# Nanobody variants against a DUF2780 domain-containing protein

The target was a DUF2780 domain-containing protein from Spirosomataceae.

Target sequence: MKKVFLVFGLLILGLSAQSQSLDGLLDNVMSLQKKGDNAGLSSAISQLSSGIETEANDTGGDFKAGLLSQAANLSKLAPLASSGMVKEGPLKKIINTVKLMLGANRIGNMLGGGSGLIGKAAALKSGLSLMQGGSSILGSKSGGLNDLIGGAMGNVNKLDGGGLAAKAAEKALPSQLGGILSMAKGIL

Starting nanobody, numbered sequentially along the chain: QLQLQESGPGLVKPSETLSLTCTVSGGSVGSIQYSWGWIRQPPGKGLEWIGHIYFDGKKYYNPSLENRVTISVDTSKNQFSLKLSSVTAADTAVYYCARGPIIWDLIDADSFDYRGQGTLVTVSS

Computed backbone of the complex, before any changes:
């Protein structure tokens, strides 16, 4: 899987077979559906399916089986997208579910790795931001999860600063991330 | 292990309401990954989709049944249910509760990914 995991910058979606970051694809796929870009949407959905499958298999984690199941669902949508048959509602549901799962899986893997969290601020922020974006599927119930994410993000932002603040954040984060993961397991 | 278990009366009189409950264990009816629904198989016939419900309460019913069908979810008991009103002998069938994908908008009776063992409901005087 060329570049899906290595490119986090701005990606141009379209008929190009070039890799995009998985996160970039997740952020842009709804735009393709709204524009009626059927070929671009089909390509983006196929790339999402492959990228999710590859990451789930390569990294494992508590949400691996759920991620593989969603990759399979996406692969069924790709041919329908080329025919204009993928509606906004169903697509939004699966994309936001994947964002929650993917973010939760990455955070769980970083927490379970056994080393401290110093140096992982960017990756944690990315995972938490994915979960925050995906939480919109919860509607009015998203507030509890978003409050936990906001608290954790505050400590993630301190990890890069060094000194006592970074040490305090590193000590507080495992409990905060555990609570977020526990809530994610309850809704996923 | 995910388990779906149907429960309810096996015999219902004509014109009354058929009522079934599905108890889910090893998973959550509140999961945003799935939809939860009912299918049935009348004697000597294929599977017929009845309807399904998502975690947010949105429901989809088979148009041929929709005036008589109510599906509901009880997250506190981890159950979902079927009520089919004004039953006739034509409603005699094996009823299955089932879990389907979040994209079960592509409805086919075979679109579920897991189902219960089924329960026979006979409509008879």

All structures and binding outcomes here were predicted by computation, and none was measured in an assay.

## 1. S31K and I32R

In the binder's CDR1, S31 hydrogen-bonded to the backbone of target L188, while I32 rested against target T97 and L188 and made a backbone-to-backbone hydrogen bond with I187. For S31K with I32R, the predicted binding verdict was strongly unfavorable against the starting baseline. The candidate could not be placed reliably on the target. Long, charged side chains probably suited this largely nonpolar patch poorly, though neither mutation was tested alone.

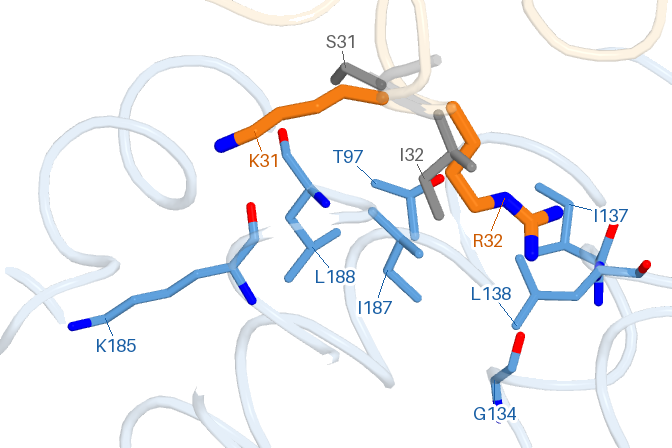
S31K and I32R overlaid on the baseline pose near target T97, I187 and L188, with old side chains gray, new ones orange and target residues blue. Each close-up shows one of several predicted models, with close polar atoms joined by dashes; only those that persist from model to model count as bonds in the text.

## 2. Q33H and I103Y

Binder Q33 in CDR1 lay against target M101 and hydrogen-bonded to Q70 and the L188 backbone. Binder I103 in CDR3 contacted target N73 and L77. Together, Q33H and I103Y made predicted binding much weaker. No dependable pose emerged. Histidine may have missed glutamine's hydrogen bonds, or tyrosine may have fitted poorly against the target helix.

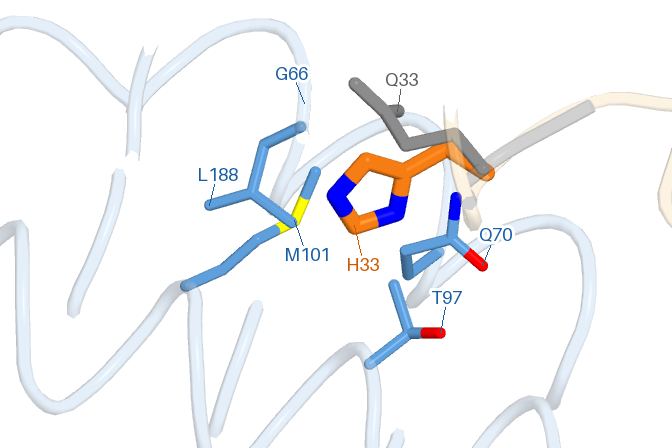
Q33H overlaid on the baseline pose, with target Q70, M101 and L188.

## 3. I32L

This mutation changed only the branching of binder I32, which sat against target T97 and L188. I32L left modelled binding about level with the baseline and was not carried forward. Leucine kept the backbone hydrogen bond to target I187 and contacted I137, I187, L138 and L188, but no longer T97. Binder Y54 also gained contact with target K93. The patch appeared to accept either aliphatic shape.

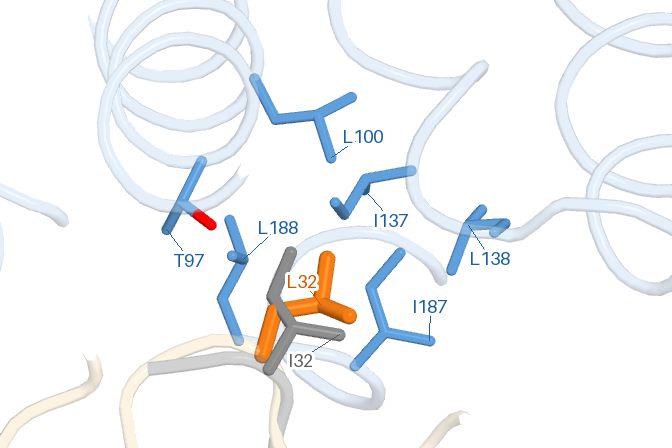
I32L among target T97, I137, L138, I187 and L188.

## 4. Q33L and F55Y

Binder Q33 supplied hydrogen bonds to target Q70 and L188, and F55 in CDR2 leaned on target I137. Our calculations indicated that Q33L with F55Y strongly disfavored complex formation. The binding geometry was uncertain. Leucine cannot form side-chain hydrogen bonds, and tyrosine adds a hydroxyl beside a hydrophobic residue, so either could have been costly.

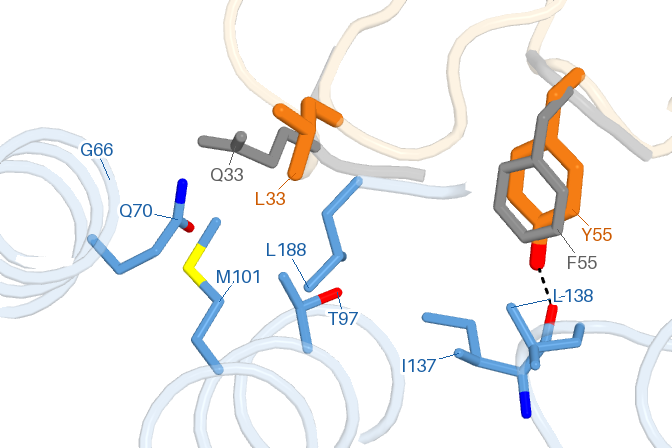
Q33L and F55Y with target Q70, M101, I137 and L188.

## 5. I102V and I103V

In CDR3, binder I102 packed against target K93 and I94, and binder I103 against target N73 and L77. With I102V and I103V, predicted affinity fell. The model offered no trustworthy placement. Valine is isoleucine shortened by one carbon, which suggested that at least one of these positions needed the extra reach toward the target helices.

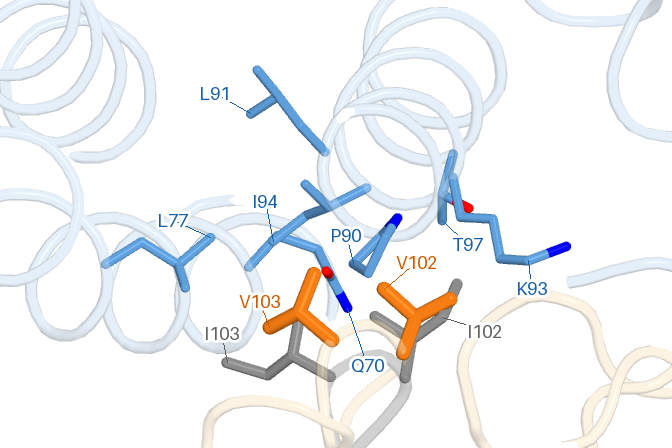
I102V and I103V with target L77, K93 and I94.

## 6. D105W and L106F

The binder's CDR3 residues D105 and L106 only grazed target P90 and L80, respectively. For D105W with L106F, the computed verdict on binding was very unfavorable. New contacts could not be assigned with confidence. Aromatic rings can bury more surface, but this edge of the interface may have lacked room for them.

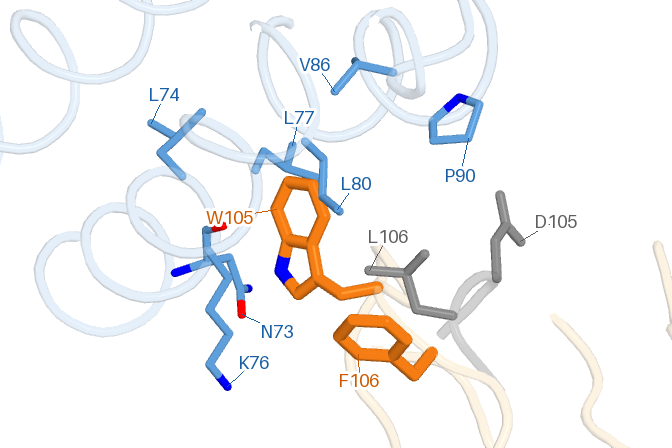
D105W and L106F superimposed on the baseline pose near target L77, L80 and P90.

## 7. I32H and P101N

Binder I32 sat against target T97 and L188, while P101 in CDR3 brushed target N73. I32H and P101N made modelled binding far weaker, and no convincing complex resulted. Histidine, like arginine earlier, brought polarity to a position where isoleucine and leucine were accepted. Losing proline might also have loosened CDR3.

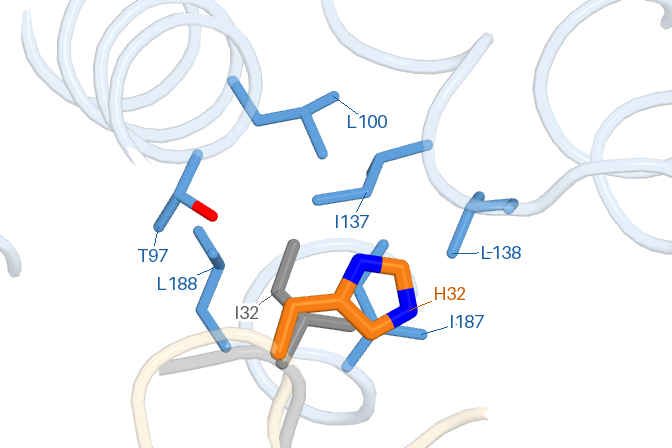
I32H overlaid on the baseline pose, with target T97, I137, I187 and L188.

## 8. D56S and P101V

Binder D56 in CDR2 made marginal contact with target K93, as binder P101 did with target N73. D56S with P101V put predicted binding far below the baseline. The pose was unresolved, and those light contacts did not explain so large a loss. Removing a negative charge near lysine or removing proline's backbone restraint could have contributed.

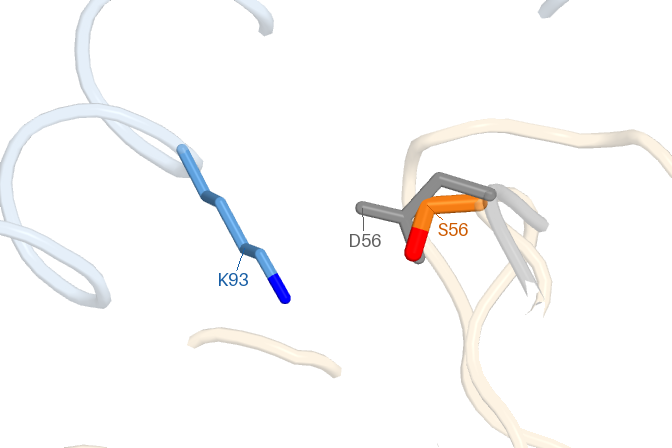
D56S superimposed on the baseline pose beside target K93.

## 9. S28T and Y60N

Binder S28 in CDR1 skimmed target G186, and Y60 in CDR2 had no persistent target contact. Our calculations indicated that S28T with Y60N favored complex formation, and this candidate became the baseline. Neither new residue engaged the target consistently, although binder Y54 settled against target K93. That contact had also appeared with the neutral I32L, so the contacts did not clearly explain the gain.

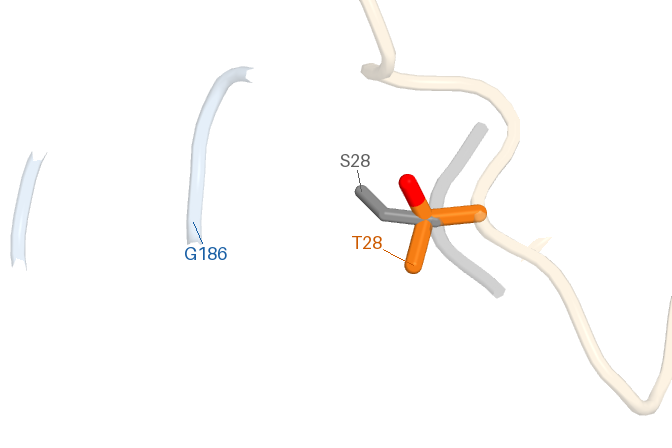
S28T beside target G186.

## 10. Q33V and F55L

In the new baseline, binder Q33 still contacted target M101 and hydrogen-bonded to Q70 and the L188 backbone, while binder F55 lay against target I137 and L138. With Q33V and F55L, expected affinity fell sharply. No reliable arrangement was found. Valine lacks glutamine's amide and leucine lacks phenylalanine's broad ring, and either loss may have mattered.

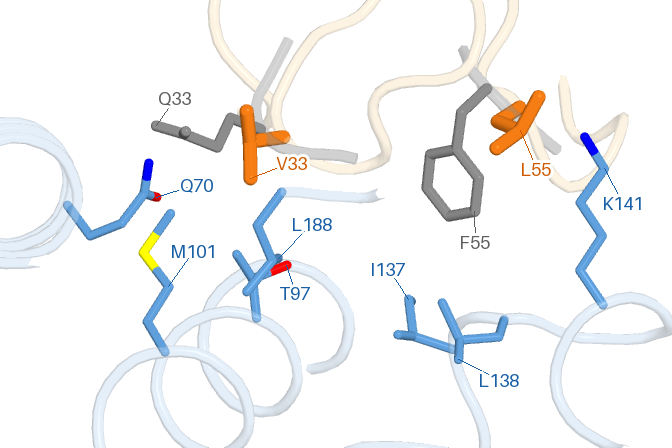
Q33V and F55L with target Q70, M101, I137, L138 and L188.

## 11. I102R and I103G

Binder I102 still packed against target K93 and I94, and binder I103 against target N73 and L77. The predicted verdict on I102R with I103G was heavily unfavorable, and the binder's position was left uncertain. Arginine would bring positive charge near target K93, while glycine offers no side chain for packing. As with the valines, the result suggested a need for full-sized hydrophobic contact here.

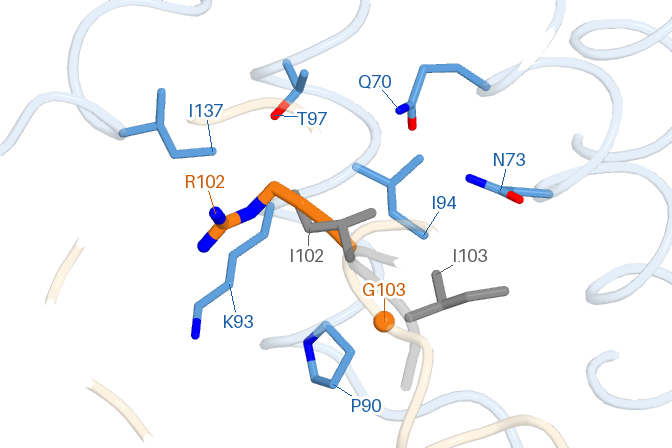
I102R and I103G with target N73, P90, K93 and I94.

## 12. K59T and I107L

Binder K59 in CDR2 had no lasting contact with the target, and I107 in CDR3 only just reached target L80. K59T and I107L made predicted binding stronger, and both joined the baseline. Binder T59 remained unengaged, but L107 now lay against target K76, and binder L106 against target L80. Leucine's shape may have seated CDR3 better along this helix, although an effect of removing the lysine's charge could not be excluded.

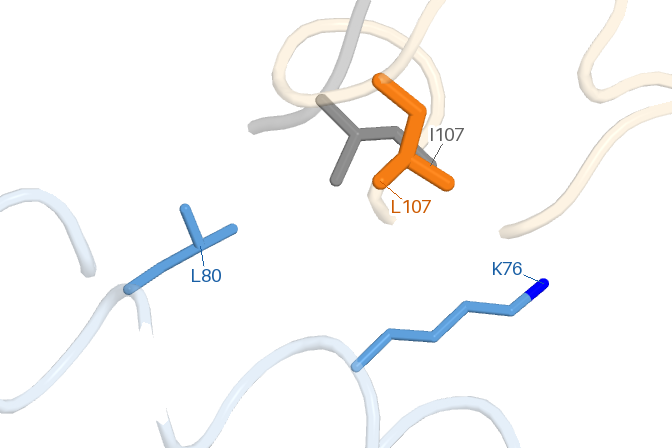
I107L with target K76 and L80.

## 13. K58D

Binder K58 in CDR2 lightly touched target K93, placing like charges close together. K58D moved computed binding above the baseline and was carried forward. The aspartate packed against target K93 and formed a salt bridge with it, while binder I32 lost a contact with target I137. This mutation stood alone, and its benefit most likely came from turning repulsion into attraction.

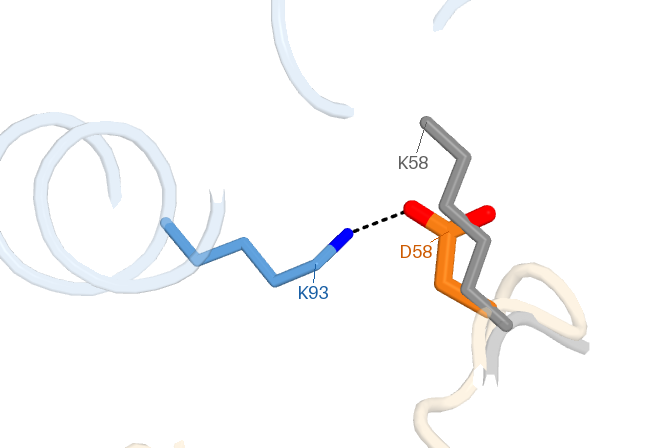
K58D beside target K93.

## 14. D56R

In this baseline, binder D56 also formed a salt bridge with target K93. Our calculations indicated that D56R strongly disfavored complex formation. The salt bridge disappeared, arginine merely brushed target I137, L138 and G139, and binder I102 lost its contact with target P90. Together with the candidate containing D56S, this suggested that negative charge at position 56 mattered.

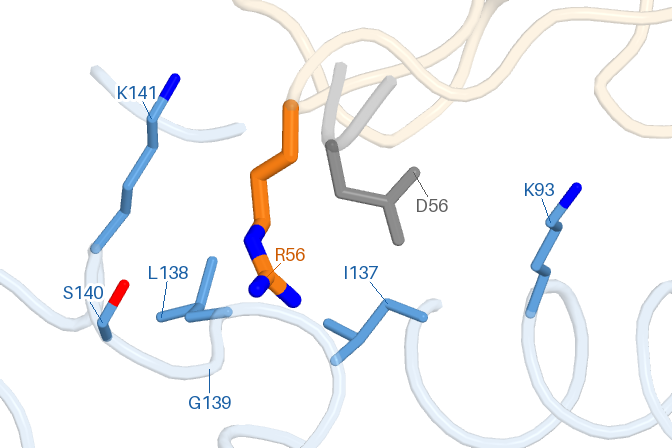
D56R with target K93, I137, L138 and G139.

## 15. T28H and L107D

Binder T28 in CDR1 made glancing contact with target G186 in this baseline, and L107 in CDR3 rested on target K76. With T28H and L107D, predicted affinity dropped steeply. Neither new residue held a target contact, and binder I103 and L106 lost their packing against target N73 and L80, respectively. Aspartate did not pair with target K76, perhaps because this position met the lysine's hydrocarbon stem rather than its charged tip. T28H may have shared responsibility.

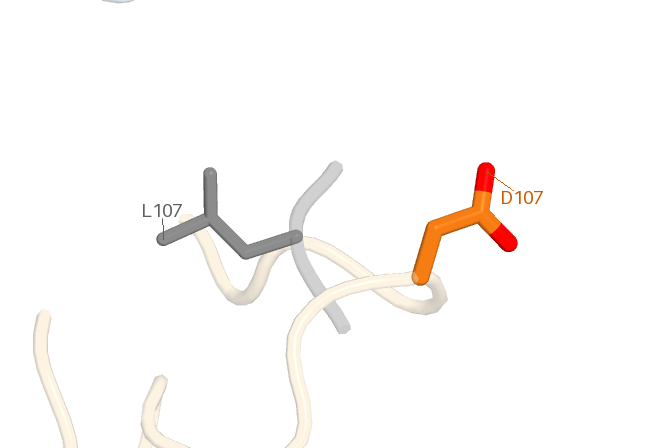
L107D, with the baseline binder overlaid on the candidate's pose and no target residue near enough to draw.

## What the predictions favored

Candidate 13 was the best overall, with predicted binding far better than the start. It carried S28T, K58D, K59T, Y60N and I107L.

Final sequence: QLQLQESGPGLVKPSETLSLTCTVSGGTVGSIQYSWGWIRQPPGKGLEWIGHIYFDGDTNYNPSLENRVTISVDTSKNQFSLKLSSVTAADTAVYYCARGPIIWDLLDADSFDYRGQGTLVTVSS

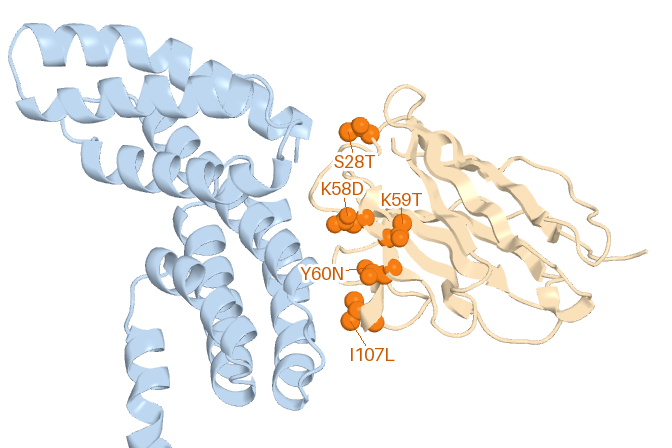
The final complex, with the target pale blue, the binder pale orange and side chains that differ from the start as orange spheres.

In this confidently modelled interface, CDR1 held the end of the target chain, with binder S31, I32 and Q33 hydrogen-bonding to the backbone of target I187 or L188. The predictions favored isoleucine or leucine at position 32. They also supported keeping serine at 31 and glutamine at 33, though these were changed only alongside other mutations.

In CDR2, they favored aspartates at 56 and 58 to pair with target K93. Aromatic residues completed this surface, with binder Y54 against target K93 and binder F55 against target I137 and K141. In CDR3, they favored aliphatic packing along the helices: isoleucine at 102 against target P90, K93 and I94, isoleucine at 103 against target N73 and L77, and leucines at 106 and 107 against target L80 and K76.

The clearest thing to avoid was positive charge facing target K93. Paired mutations also argued, less directly, against polar or charged residues at binder positions 32 and 107, shortening 102 and 103, adding aromatic bulk at 103, 105 or 106, and replacing P101.